# Varying a minibinder against a Streptomycetaceae ATP-binding protein

The target was an ATP-binding protein from Streptomycetaceae: MSDHCTAPEPPSPEVVTETAAPPAKAAEARAEAAAFVAALDPPPSPTAVQDLLLLVSELVTNAVRHAGSVTALAFGADEKALYVQVTDPSPDRPRQRVPDMTGAAGGFGWPLILRLARKVTVRNHTGPGKVILATMAR

The starting design was a 64-residue minibinder: DDSLIDDSGKYMKAALEMYIAAKKNPDKSNYPKYIDKAMEAMAGESEDDKKLYRRFLEYILQLV

Backbone model:
């Protein structure tokens, strides 16, 4: 490997563009995701589009239920991946364990997000809250 | 809007009822029946919305 090529993964990961307004609910987020993928060339497979719609729905539902709102939603793509970024005002990190999945009235939460995404990272926002970045295959 | 997978809609209720049924009897040979029952909530919806919901139900059953 050439050490001269110092193209670290961070400069390209998740070049994302925020939507004009944060969604209030999952249906609005799905509409934004659909608009985003409609502009991609080549378009993602129909299956990848369906999985993106499900992923964004769960991320936004999770933020609304557990943090009260979404403060930013952003999408990105490169040759190999689609990216969804959700910012919410809660500093609390999501739980990853399936056994505590409850919600007779809610979504299926973090375990479903982990099934839909190839990779998920959670980081503190420099302001209040957290940023969740999910990556899936294009 | 109580559309697909919003937190208060009939579609989420059907999905949760399916999940609970599958947890009680996890024999995977019953999964098609569980999916078909939950899909009743989609009566009258577009074919695209039915396809999306079915894929959602399939992912939920992976959590069982």
């Amino acid at each position: 490997m050439s050490d001269h090529c110092t193209a670290p993964e961070p400069p390209s990961p998740e070049v994302v563009t925020e939507t004009a307004a944060p969604p209030a609910k999952a249906a609005e987020a799905r509409a934004e995701a659909a608009a985003f993928v409609a502009a991609l060339d080549p378009p993602p497979s129909p299956t990848a589009v369906q999985d993106l719609l499900l992923l964004v729905s769960e991320l936004v539902t999770n933020a609304v239920r557990h943090a009260g709102s979404v403060t930013a939603l952003a999408f990105g793509a490169d040759e190999k991946a689609l990216y969804v970024q959700v910012t919410d005002p809660s500093p609390d990190r999501p739980r990853q364990r399936v056994p505590d999945m409850t919600g007779a009235a809610g979504g299926f939460g973090w375990p479903l997000i982990l099934r839909l995404a190839r990779k998920v990272t959670v980081r503190n926002h420099t302001g209040p809250g957290k940023v969740i970045l999910a990556t899936m295959a294009r | 809007d109580d559309s697909l997978i919003d937190d208060s809609g009939k579609y989420m209720k059907a999905a949760l009822e399916m999940y609970i049924a599958a947890k009680k009897n996890p024999d995977k040979s019953n999964y098609p029946k569980y999916i078909d029952k939950a899909m009743e909530a989609m009566a009258g919806e577009s074919e695209d919305d039915k396809k999306l919901y079915r894929r959602f139900l399939e992912y939920i059953l992976q959590l069982v």

The site on the target combined a helical surface, carrying D51, L54, E58, L112 and R115, with a glycine-rich loop bearing M101 and F108. The binder laid its third helix along the helical surface and its first helix against the loop, while its N-terminal tail reached toward target R30.

Nothing was measured: all structures and binding effects were computed. Each design was built on the baseline, the best sequence up to that point, and compared with it.

## D1→P and R55→A

Binder D1 had no consistent partner, while R55, in the third helix, formed a salt bridge with target D51 and lay against Q50 and L54. The pair ranked far worse, and no reliable pose emerged. Losing the arginine was a plausible cause, though it was not tested alone.

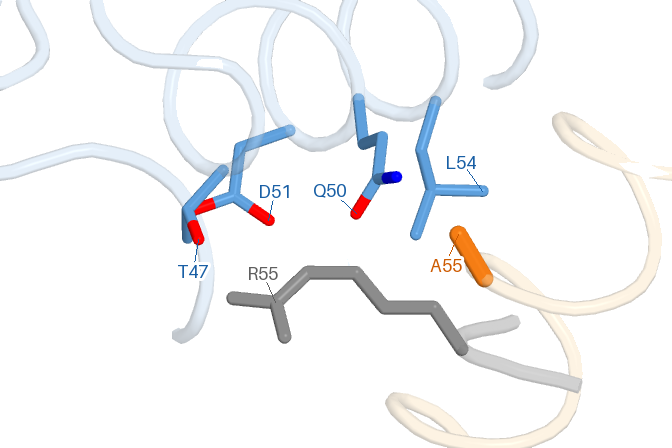
R55→A near target Q50, D51 and L54, with the old side chain gray, the new one orange and target residues blue. Throughout, dashed lines are the polar contacts of just the one model drawn; a bond that most other predictions lack is treated as absent in the text.

## Y59→V

Y59, in the binder's third helix, hydrogen-bonded to target D51 and touched L54, L112, R115 and L116. Valine was predicted to stabilize the complex and entered the baseline. It kept only the contacts with target L112, R115 and L116, suggesting that a compact hydrophobic group suited this patch better than a long aromatic one.

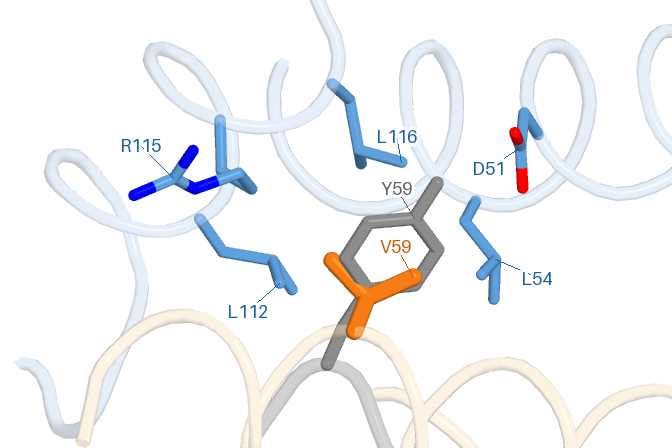
Y59→V among target D51, L54, L112, R115 and L116.

## D7→E

In the new baseline, tail residue D7 formed a salt bridge with target R65. Lengthening it was predicted to be neutral, and D7 stayed. Glutamate preserved the bridge and reached target G106, so either acid apparently served.

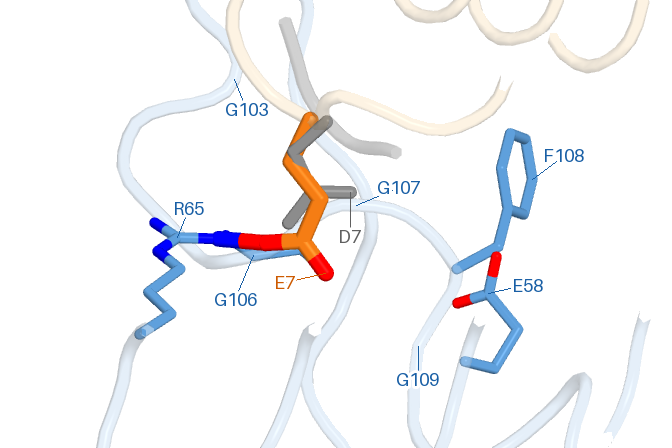
D7→E near target R65 and G106.

## L16→K and F56→Y

Binder L16, in the first helix, rested against target M101 and F108; F56, in the third, met target L54 and L112. This design was superior by the score and became the baseline.

K16 kept those contacts and hydrogen-bonded to the target backbone at D100, G103 and A105, despite the like charge of target R65 nearby. Y56 added contact with target F108 and a hydrogen bond to E58. Both combined packing with a polar tip, a likely advantage, but their contributions could not be separated.

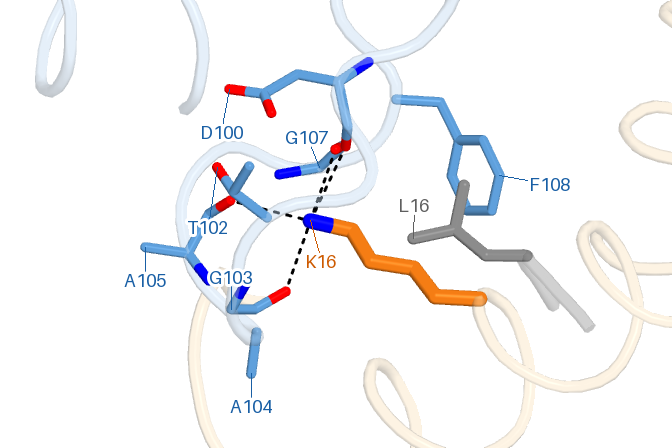
L16→K beside target D100, G103, A105 and F108.

## D2→N

Tail residue D2 only grazed target A27 and R30. Removing its charge left the ranking essentially unchanged, and the baseline stood. Asparagine found no lasting partner, consistent with a peripheral position.

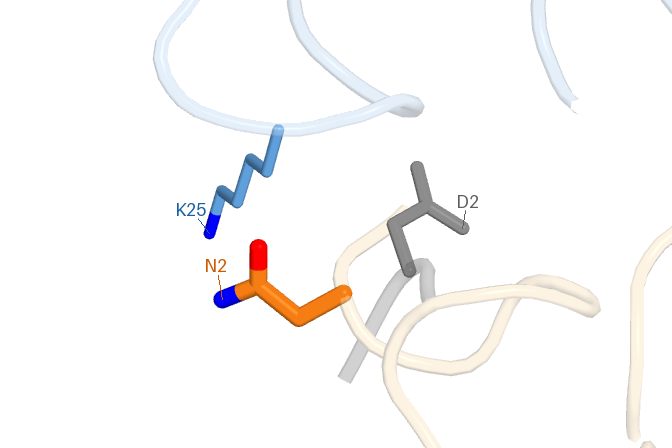
D2→N near target K25.

## L4→I

L4, also in the tail, made glancing contact with target R30. Isoleucine scored about the same and was not kept. It touched R30 just as lightly, so the altered branching probably mattered little in this pose.

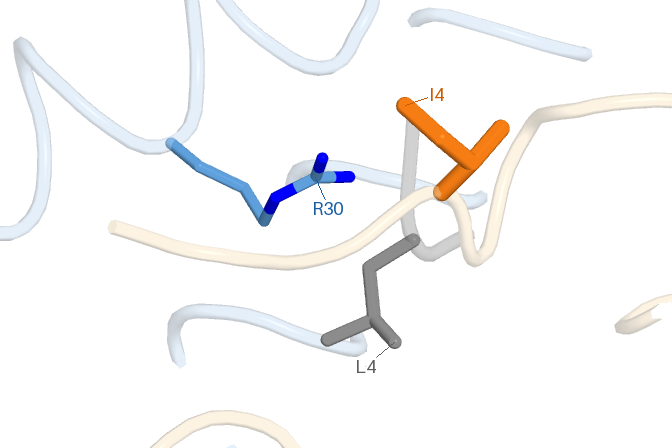
L4→I beside target R30.

## A15→V and I60→S

Binder A15 and I60 met target F108 from the first and third helices, with I60 also touching L112. Together the substitutions were predicted to be deleterious.

Both new residues still reached F108, but S60 lost L112, and binder K16 lost its F108 contact and part of its backbone bonding. Valine may have crowded the loop, or serine may have been too small and polar for these neighbors.

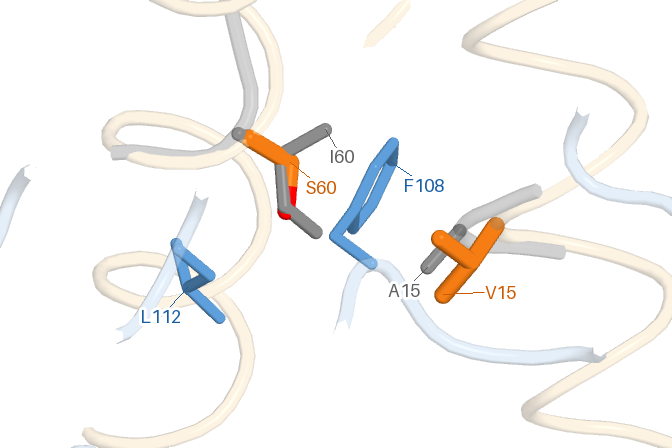
A15→V and I60→S around target F108 and L112.

## D6→E

Tail residue D6 touched target A26, hydrogen-bonded to the A27 backbone and paired with R30. Glutamate ranked about level, so D6 remained. The longer side chain only brushed A26 and R30, and the contacts did not explain why losing those bonds cost so little.

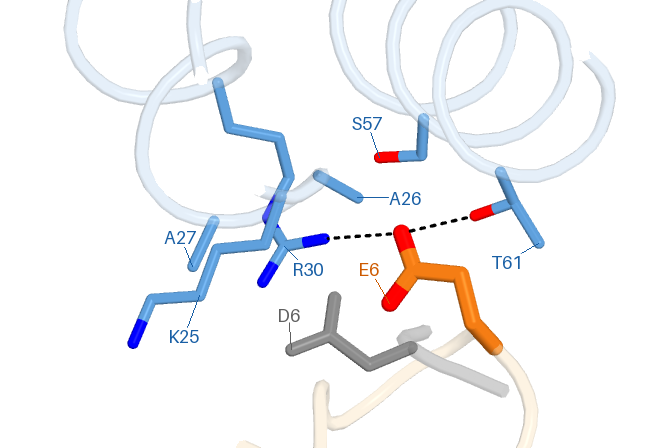
D6→E near target A26, A27 and R30.

## L52→D and I60→F

In the third helix, L52 nestled against target Q50, L53 and L54, and I60 against target F108 and L112. The design was far inferior by the score and could not be placed with confidence. A carboxylate among leucines was likely costly, although the bulkier phenylalanine may also have interfered.

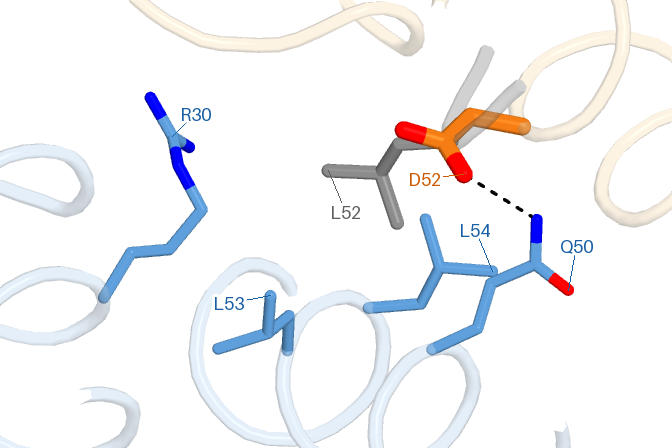
L52→D facing target Q50, L53 and L54.

## I5→L

Tail residue I5 lay against target R30, L54 and S57. Leucine was predicted to be beneficial and joined K16, Y56 and V59 in the baseline.

L5 itself scarcely reached R30. Binder L4 now met target L54, while binder D6 lost its bonds to target A27 and R30. The tail may have found a better arrangement, but the contacts offered no clear explanation.

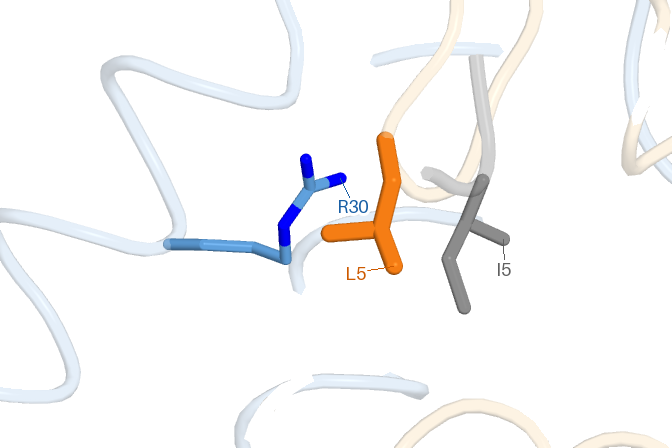
I5→L near target R30, with the old binder overlaid on the new pose.

## K16→E and Y56→K

Binder K16 contacted target M101 and F108, while Y56 touched target L54, F108 and L112 and hydrogen-bonded to E58. The pair was predicted to destabilize the complex severely.

The pose shifted, E16 lost M101, and K56 lost F108 while forming a salt bridge with E58. The new charge pair apparently could not make up for poorer packing, though either substitution might have dominated.

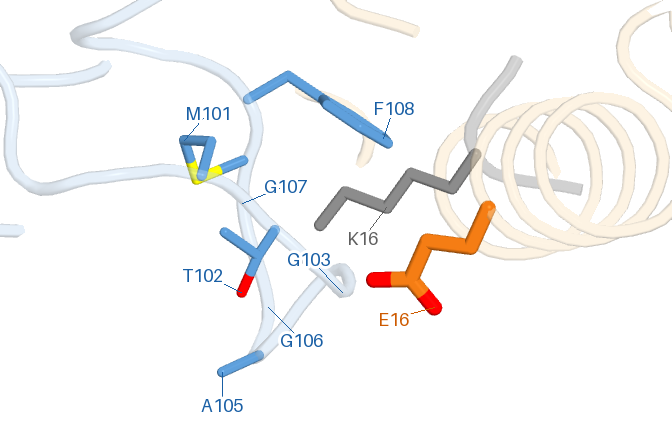
K16→E beside the target loop, including M101 and F108.

## D1→P and V59→I

By now, binder D1 was bonded to the target A27 backbone and paired with R30. V59 sat against target L112, R115 and L116. The combination was predicted to be neutral and was not adopted.

I59 kept valine's partners, suggesting room for either branched side chain. P1 only skimmed R30, but binder D2 and L5 gained contacts there, perhaps compensating.

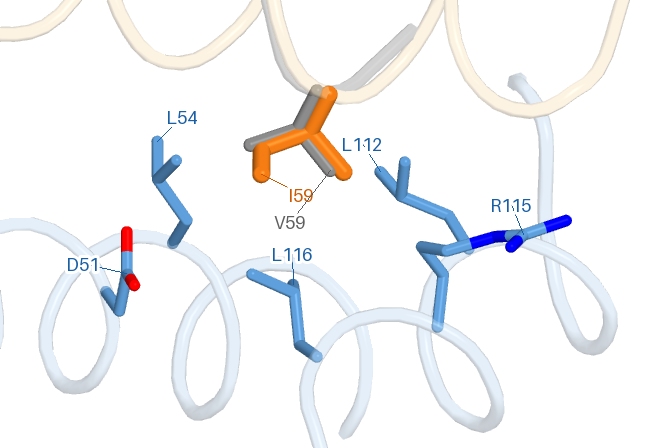
V59→I against target L112, R115 and L116.

## L4→A and Y56→E

Binder L4 and Y56 both touched target L54, with Y56 also engaging F108, L112 and E58. This design ranked worse. A4 had no regular contact, and E56 retained only L54 while sitting near the negative charge of target E58. Lost packing and repulsion could both have contributed.

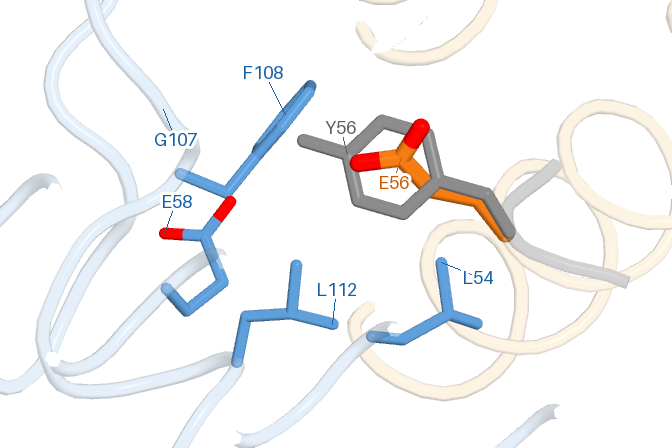
Y56→E among target L54, E58, F108 and L112.

## D1→W and Q62→Y

D1 linked the tail to target A27 and R30, while Q62, near the end of the third helix, hydrogen-bonded to target R115. The pair was predicted to be strongly deleterious.

W1 hardly met R30, and Y62 leaned on R115 without the hydrogen bond. Trading polar bonds for aromatic bulk probably hurt, but each position's share was unresolved.

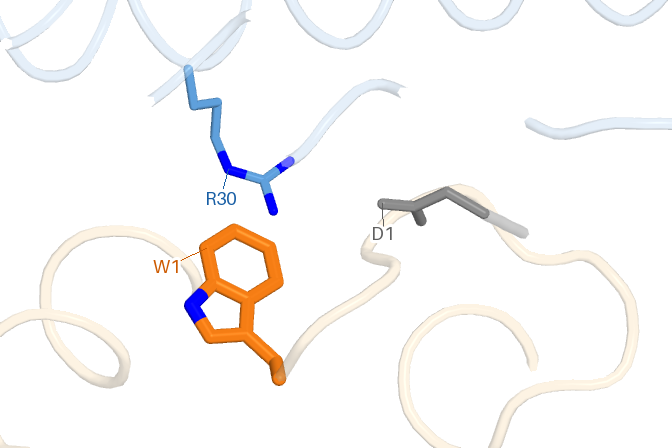
D1→W near target R30, with the old binder overlaid on the new pose.

## D1→Y

Here D1, the partner of target A27 and R30, was changed alone. Tyrosine was inferior by the score. It made no persistent target contact, and binder L4 lost its hold on target L54, hinting that a large ring at the tip unsettled the tail.

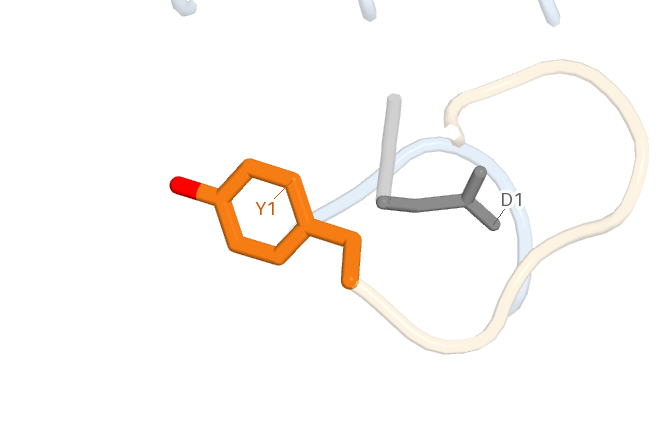
D1→Y, with the old binder overlaid on the new pose and no target residue near enough to draw.

## L52→A

Binder L52 covered target Q50, L53 and L54. Trimming it to alanine ranked far worse. A52 kept only a faint contact with Q50, and binder L4 and R55 both lost target L54. The leucine therefore seemed to be a hydrophobic anchor that also supported nearby packing.

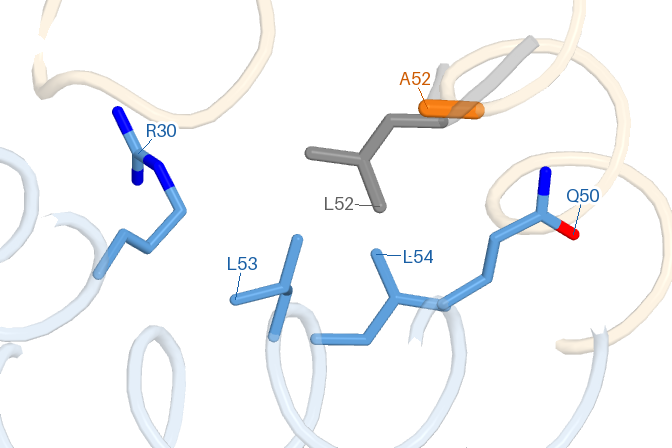
L52→A facing target Q50, L53 and L54.

## K16→T

Binder K16 lay along target M101 and F108. Threonine was predicted to destabilize the complex. It touched only target G103, while binder A15 lost target F108 and Y56 lost its bond to target E58. A short, branched side chain probably lacked the reach to span this loop.

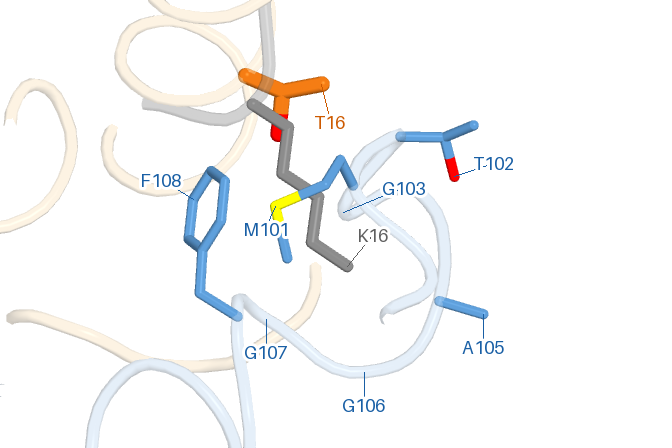
K16→T beside target M101, G103 and F108.

## What this target wants from a binder

The best design carried I5→L, L16→K, F56→Y and Y59→V: DDSLLDDSGKYMKAAKEMYIAAKKNPDKSNYPKYIDKAMEAMAGESEDDKKLYRRYLEVILQLV

It ranked far better than the start, and its interface was predicted with confidence.

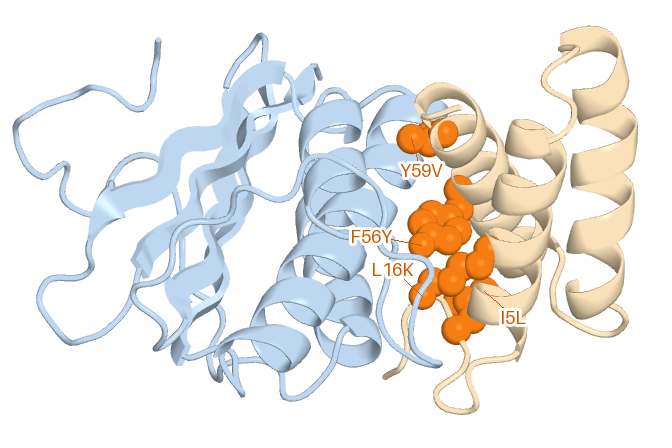
The whole complex, with the target pale blue, the binder pale orange and the side chains changed from the start as orange spheres.

The predictions favored a hydrophobic face on the binder's third helix: leucine at 52 against target L53 and L54, an aromatic ring at 56, and valine or isoleucine at 59 beside target L112 and L116. Against the target loop around M101 and F108, they favored a long side chain at 16, with binder M12, A15 and Y19 packed alongside. The preferred pairing was K16 with Y56, whose hydroxyl could reach target E58.

They also supported keeping binder A15, I60, R55 opposite target D51, and Q62 opposite target R115, although these were changed only in paired substitutions. The tail tolerated conservative changes and preferred leucine at 5.

On this computed evidence, the things to avoid were a small residue at 52, threonine at 16 and an aromatic at 1. Paired substitutions also argued against charges at 52 or 56 and an acid at 16.